The target is a predicted Fe-Mo cluster-binding protein of the NifX family, from Butyrivibrio.

Target sequence: MKNGAYRVAIASTDNHHVDQHFGRAESFLIVDVDSDGNYEEIEQRFVIPVCEGGYHNGEKLKKGAEGLLDCNFVLAAKIGNGARAELEERGIFAFEIPGRVDESLKKLDSLIKLLDEMNSSAQVSK

Starting minibinder sequence: SKEIFKEIKELIESMFREKLITQEVYDKLLAMREELKEEGDIPGARNMFYMLVRVAKRLRKRNQ

All structures and changes in binding described here are computational predictions, and none has been confirmed by measurement.

Step 1. Give a verdict on the binder mutations Asn47Lys and Leu59Met: tighter, looser, or the same binding as the starting design?

Prediction: Much looser. In the binder's third helix, Asn47 rests against target Phe95 and hydrogen-bonds to the backbone of Glu96, while binder Leu59 touches target Ala122. The variant cannot be placed reliably, so its contacts are unknown. Losing the short amide's hydrogen bond is a plausible cost, but either mutation could be responsible. The starting design remains the current lead.

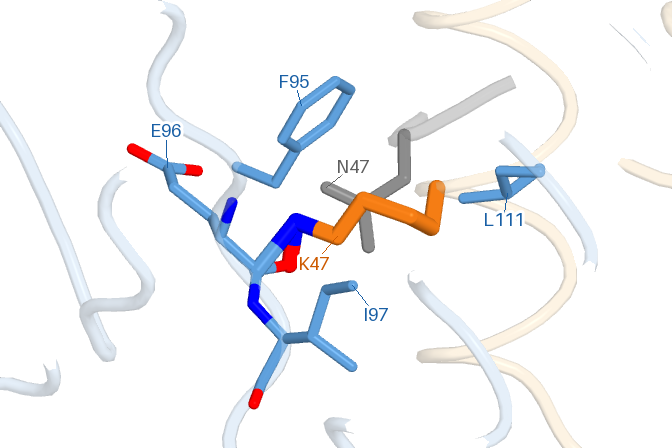
Asn47Lys, with the old side chain in gray, the new one in orange, and target Phe95, Glu96, Ile97 and Leu111 in blue. The close-ups each come from a single predicted structure, whose polar contacts are dashed; a bond that most other predictions lack is treated as absent in the text.

Step 2. What happens to binding if we go with Met48Tyr?

Prediction: Binding gets weaker. Binder Met48, in the third helix, lies against target Leu111, and no dependable arrangement emerges for the tyrosine variant. A rigid ring tipped with a polar hydroxyl may suit this greasy spot less well than flexible methionine. The mutation is dropped.

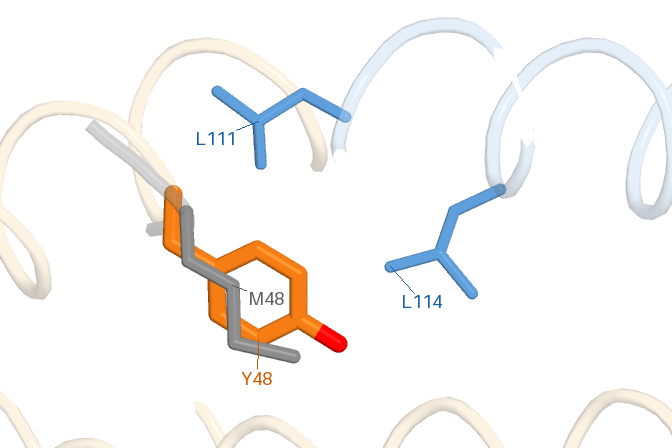
Met48Tyr beside target Leu111 and Leu114.

Step 3. Do Lys28Met and Leu29Phe compromise binding relative to the current lead?

Prediction: Yes, severely. In the binder's second helix, Lys28 lies along target Leu114 and Glu117, forming a salt bridge with the latter, and binder Leu29 meets target Leu114 and Met118. Methionine cannot keep the bridge, and phenylalanine may crowd the target helix. Both explanations are tentative because the variant's placement is uncertain. Neither mutation is kept.

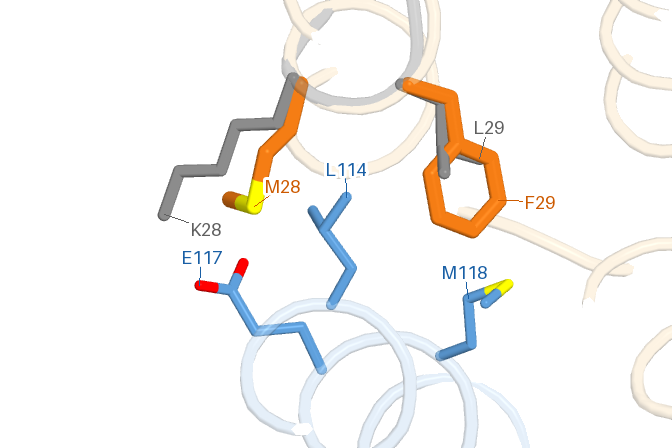
Lys28Met and Leu29Phe, with the variant overlaid on the earlier design's pose, near target Leu114, Glu117 and Met118.

Step 4. Is binding tighter, looser, or the same with Asn47Arg and Arg54Glu?

Prediction: Far looser. Binder Arg54, in the third helix, touches target Phe93 and forms a salt bridge with Glu88. Glutamate would put like charges together there, while the other mutation removes the amide that bonds to the target's Glu96 backbone. Either could hurt, though there is no trustworthy model of the new complex to check. The current lead stands.

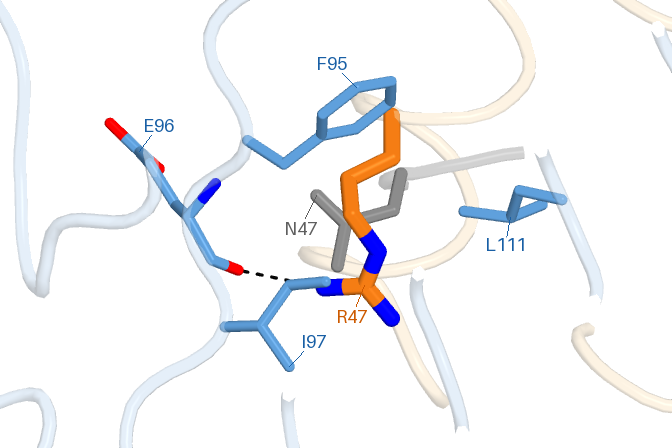
Asn47Arg near target Phe95, Glu96, Ile97 and Leu111.

Step 5. What does Pro43Leu do to binding?

Prediction: It improves greatly. Pro43, early in the binder's third helix, has no lasting contact with the target, whereas leucine reaches target Glu96 and Pro98. The longer nonpolar side chain probably extends the interface by covering the target's proline ring and the carbon portion of its glutamate. As the only mutation, it earns the credit, and this variant becomes the current lead.

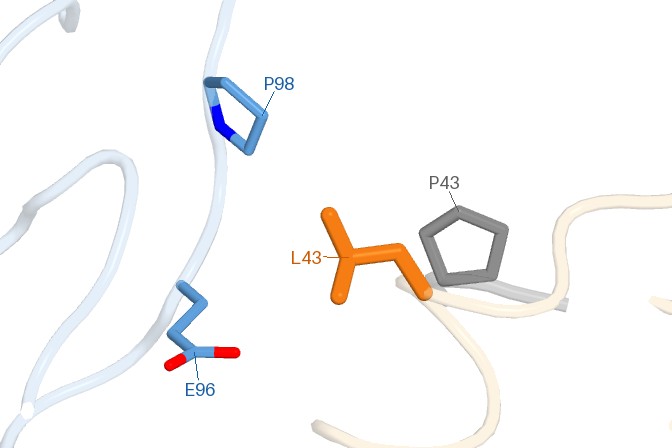
Pro43Leu beside target Glu96 and Pro98.

Step 6. Does the pair Leu43Lys and Arg54His compromise binding?

Prediction: Yes, it does. Binder Lys43 still touches target Pro98 but gives up leucine's contact with Glu96. Binder His54 sits against target Phe93 and lacks arginine's salt bridge to Glu88, as expected of a shorter, mostly neutral side chain. Both losses could contribute, and their shares cannot be separated. The current lead keeps Leu43 and Arg54.

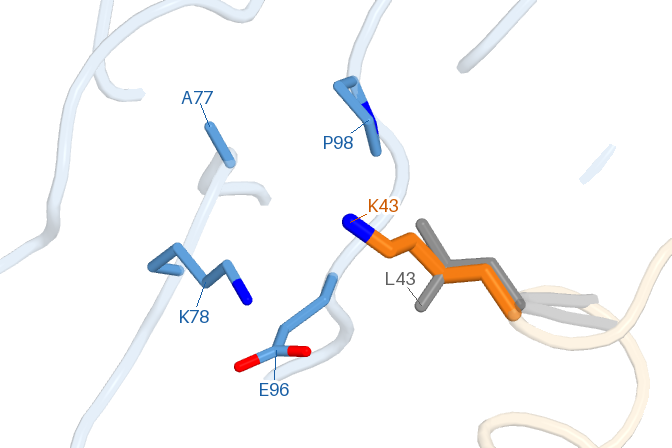
Leu43Lys among target Ala77, Lys78, Glu96 and Pro98.

Step 7. Give a verdict on Lys28Arg with Met51Ser: tighter, looser, or the same binding?

Prediction: Looser. Binder Arg28 stays against target Leu114 but loses the salt bridge to Glu117, so conserving a charge does not guarantee its pairing. In the binder's third helix, Met51 touches target Leu111 and Met118, while the small, polar serine meets only Leu115. Binder Met15 and Val25 pick up contacts with target Met118, apparently too little to compensate. Both mutations are set aside.

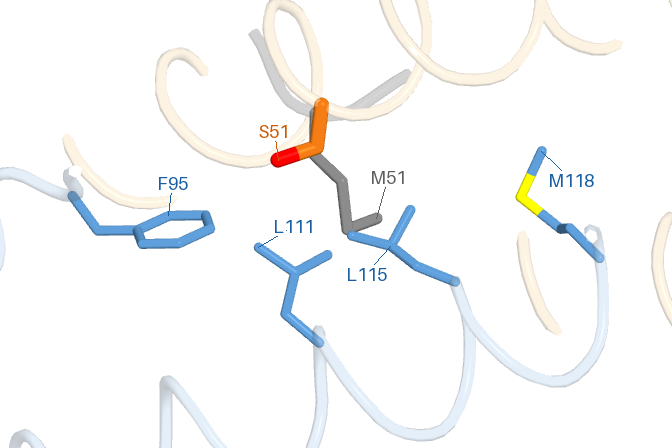
Met51Ser with target Phe95, Leu111, Leu115 and Met118.

Step 8. What happens to binding if we go with Leu29Ala and Glu34Arg?

Prediction: It improves by a wide margin. Both sites lie in the binder's second helix. Ala29 keeps the contact with target Leu114 and releases Met118, which binder Val25 now touches, while binder Met51 leaves target Leu111. The smaller side chain may let the helices settle together differently. Binder residue 34 has no persistent target contact before or after, but its charge reversal could affect the fold or longer-range attraction. The pair is carried forward together in the current lead.

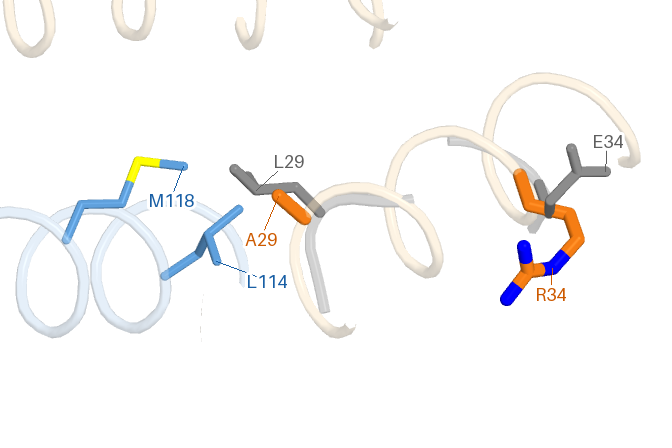
Leu29Ala and Glu34Arg, shown with target Leu114 and Met118.

Step 9. Does Leu43His compromise binding relative to the current lead?

Prediction: No, it roughly matches it. Binder His43 lies against target Pro98 just as leucine does, suggesting that a ring can cover this surface too. Elsewhere, binder Val55 loses its contact with target Leu115 without evident cost. With no clear gain, Leu43 stays.

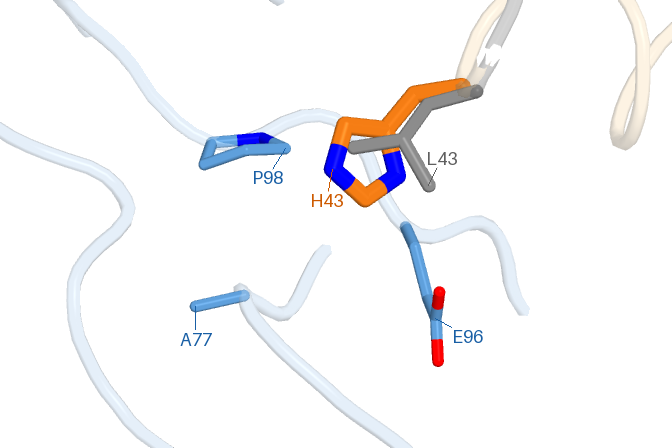
Leu43His near target Ala77, Glu96 and Pro98.

Step 10. Do Ala29Val and Val55Thr make binding tighter, looser, or the same?

Prediction: Much looser. The direct partners are unchanged: target Leu114 for binder residue 29, and target Leu115 and Met118 for residue 55 in the binder's third helix. Around them, binder Tyr50 and Met51 leave target Phe93 and binder Met32 leaves target Leu111, although binder Met51 and Leu59 gain other contacts. Branched valine may alter how the helices meet, and threonine brings a hydroxyl into a nonpolar patch. The pair is discarded.

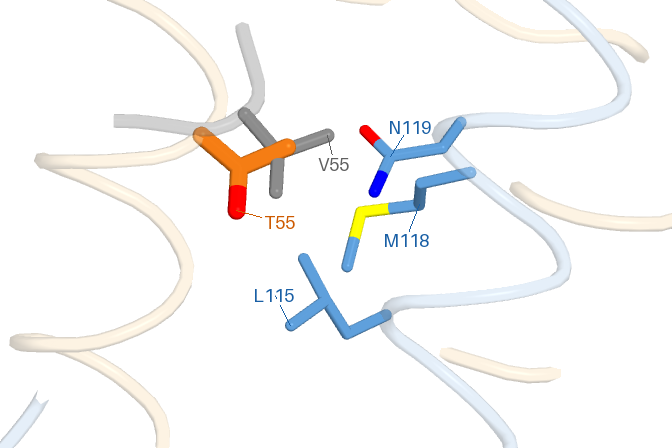
Val55Thr beside target Leu115, Met118 and Asn119.

Step 11. How does binding respond to Ala29Leu with Phe49Lys?

Prediction: It weakens. Binder Leu29 regains target Met118, and binder Met51 shifts from target Phe93 to Leu111 and Met118. The salt bridge from binder Asp41 to target Lys107 disappears, as does the contact of binder Met48 with target Leu111. This looks like a partial reversal of step 8. However, binder residue 49, which holds no stable target contact in either form, may matter through the fold. The current lead is unchanged.

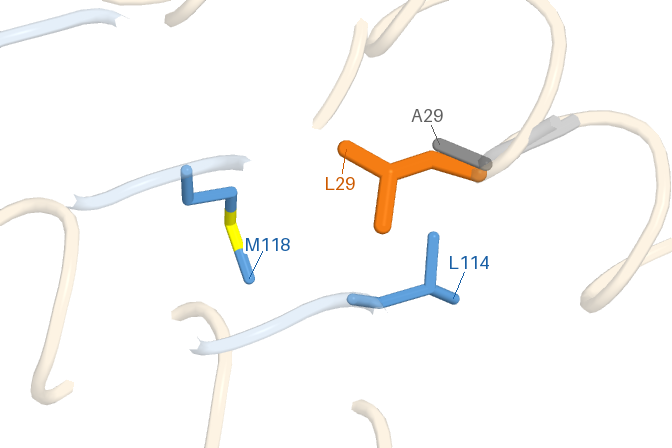
Ala29Leu beside target Leu114 and Met118.

Step 12. Is binding compromised by Met32Ile and Met51His?

Prediction: No, it stays about level. In the binder's second helix, Met32 spans target Ser110, Leu111 and Leu114, whereas isoleucine reaches only Leu114. Binder His51 keeps target Phe95 and Leu115, and trades contact with Phe93 for a hydrogen bond to the Ala94 backbone. Binder Tyr50 also parts from both target phenylalanines. The new bond may offset the lost packing, but neither mutation is adopted.

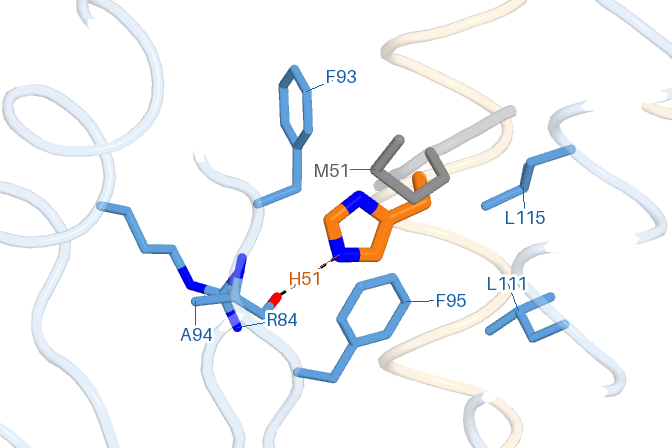
Met51His among target Arg84, Phe93, Ala94, Phe95, Leu111 and Leu115.

Step 13. Give a verdict on Leu20Trp with Ala29Leu: tighter, looser, or the same binding?

Prediction: Far looser. Binder residue 20, in a loop, only grazes the target as either leucine or tryptophan. Binder Leu29 again reaches target Met118, and binder Met51 again swaps target Phe93 for Leu111. Binder Val55 loses target Leu115, and binder Arg62 loses its hydrogen bond to the target's Asn119 backbone. The recurring shift points toward bulk at position 29, though tryptophan may add its own cost. Neither is kept.

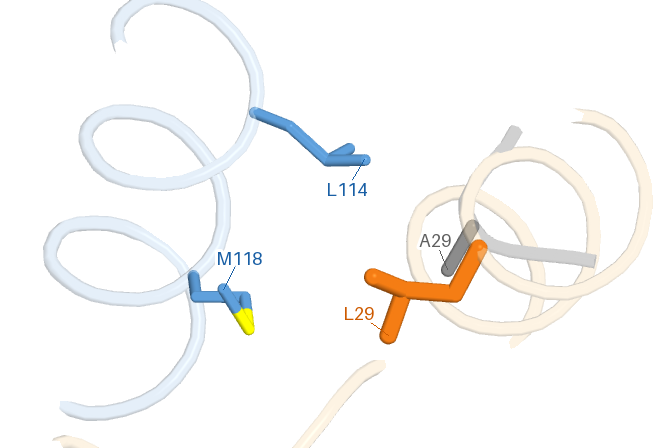
Ala29Leu with target Leu114 and Met118.

Step 14. What happens to binding if we go with Leu43Ile and Asn47Arg?

Prediction: It gets much weaker. Binder Ile43 loses target Pro98 and merely brushes Glu96. Binder Arg47 stretches across target Phe95, Ile97 and Leu111 but lacks the hydrogen bond to the Glu96 backbone. Its bulk may also displace neighbors, since binder Met48 leaves target Leu111 and binder Tyr50 leaves target Phe93 and Phe95. The blame cannot be divided between the mutations, and the current lead stands.

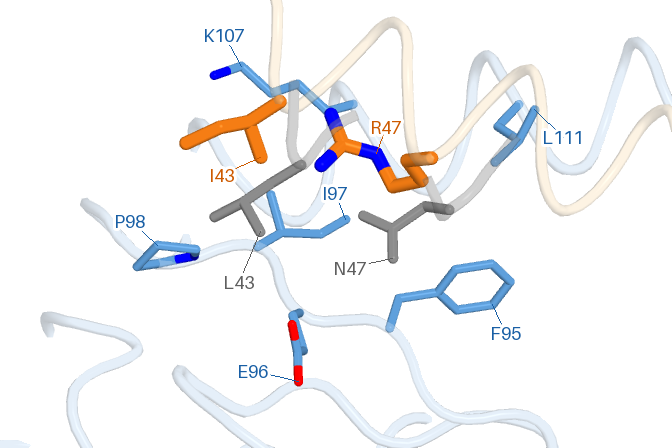
Asn47Arg and Leu43Ile near target Phe95, Glu96, Ile97, Pro98, Lys107 and Leu111.

Step 15. Does Leu59Trp compromise binding relative to the current lead?

Prediction: Yes, it compromises it. Leu59, late in the binder's third helix, only skims target Met118 and Asn119. Tryptophan gains target Ala122, and binder Met51 adds target Leu111 and Leu114. However, binder Tyr50, Val55 and Arg62 lose their respective links to target Phe93, Leu115 and the Asn119 backbone. A large ring at the edge seems to disturb the fit along the helix, and Leu59 is retained.

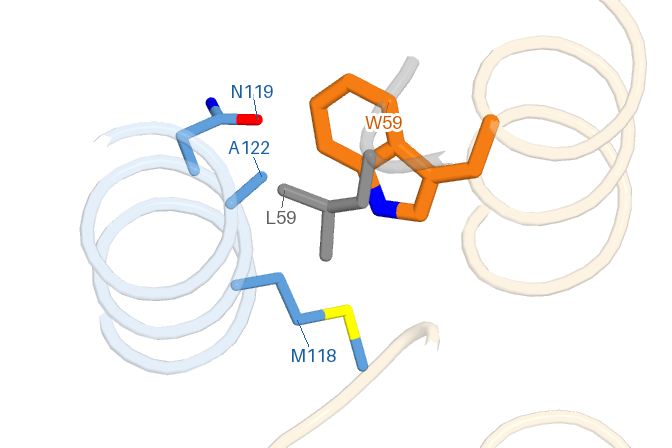
Leu59Trp beside target Met118, Asn119 and Ala122.

Step 16. Is binding tighter, looser, or the same with Leu11Ile?

Prediction: About the same. Residue 11 sits in the binder's first helix and makes no sustained target contact in either form. Exchanging similar nonpolar side chains there probably leaves the binding face intact. The current lead keeps Leu11.

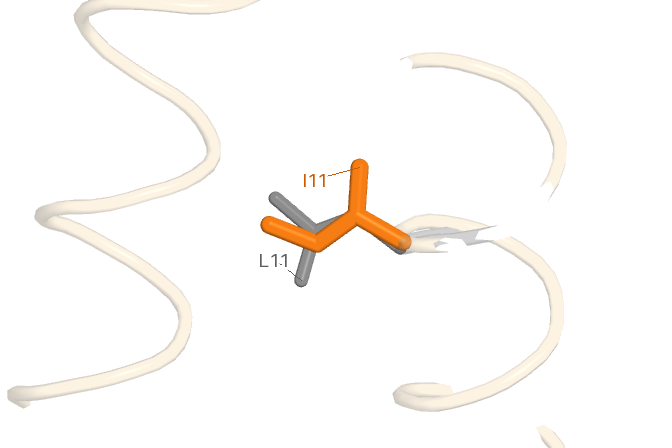
Leu11Ile, with no target residue close enough to be drawn.

Step 17. What do Glu35Ser and Met48Phe do to binding?

Prediction: Very little; it is roughly unchanged. Residue 35, in the binder's second helix, has no regular target partner either way. Binder Phe48 keeps target Leu111 and adds Leu114, while binder Ala29 and Val55 lose target Leu114 and Leu115, respectively. A ring can evidently fit here, hinting that the hydroxyl is the difficulty in step 2, although the surrounding sequence also differs. The pair is not carried forward.

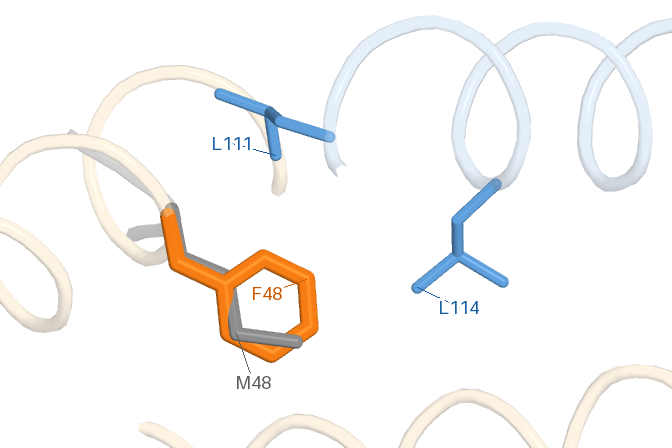
Met48Phe beside target Leu111 and Leu114.

Step 18. Do Tyr50Arg and Met51Phe compromise binding?

Prediction: No, the variant about matches the current lead. Binder Phe51 preserves methionine's contacts with target Phe93, Phe95 and Leu115. Binder Tyr50 touches target Arg84, Phe93 and Phe95 and hydrogen-bonds to Glu88, whereas arginine keeps only Arg84, a like charge. The contacts do not explain why this costs so little, though aromatic packing by binder Phe51 might compensate. Neither mutation is adopted.

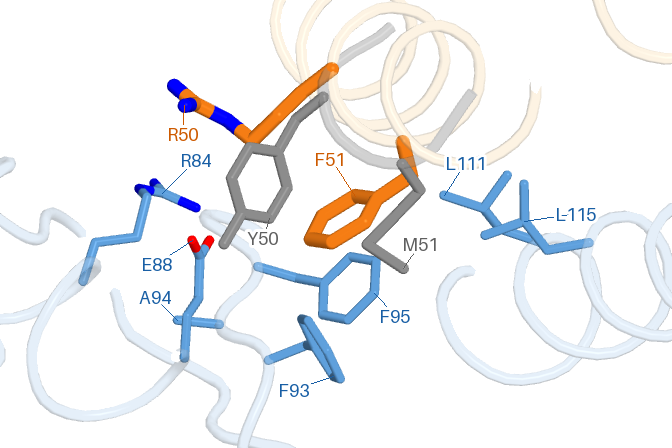
Met51Phe and Tyr50Arg among target Arg84, Glu88, Phe93, Phe95, Leu111 and Leu115.

The best design overall comes from step 8. It carries Leu29Ala, Glu34Arg and Pro43Leu, has a confidently modelled interface, and is predicted to bind far better than the start.

Final sequence: SKEIFKEIKELIESMFREKLITQEVYDKALAMRRELKEEGDILGARNMFYMLVRVAKRLRKRNQ

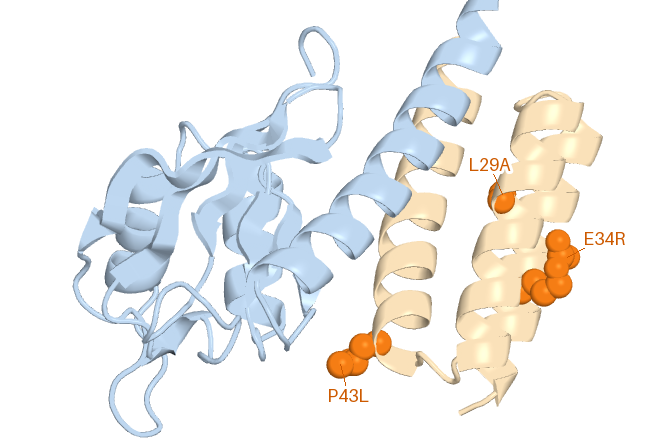
The whole final complex, with the target in pale blue, the binder in pale orange, and the side chains changed by Leu29Ala, Glu34Arg and Pro43Leu as orange spheres.

The predictions favor a binder that covers the target's helical patch of Leu111, Leu114, Leu115 and Met118 with nonpolar side chains, here Ile21, Val25, Ala29, Met32, Met48, Met51, Leu52 and Val55. Binder position 29 seems best kept small, although it is never changed alone. On the target's neighboring strand and loop, they favor binder Asn47 for its bond to the Glu96 backbone, and binder Leu43, or about equally histidine, against Pro98. Binder Tyr50 and Met51 cover target Phe93 and Phe95, and paired mutations suggest room for histidine or phenylalanine at binder position 51 and phenylalanine at 48.

Around this core, the favored design pairs binder Lys28, Asp41 and Arg54 with target Glu117, Lys107 and Glu88, respectively, and bonds binder Arg62 to the target's Asn119 backbone. In the binder, the predictions argue directly against proline at 43, tyrosine at 48 and tryptophan at 59. Less certainly, because the evidence comes from pairs, they discourage long basic side chains at 47, anything larger than alanine at 29, small polar residues at 51 or 55, and mutations that break the salt bridges.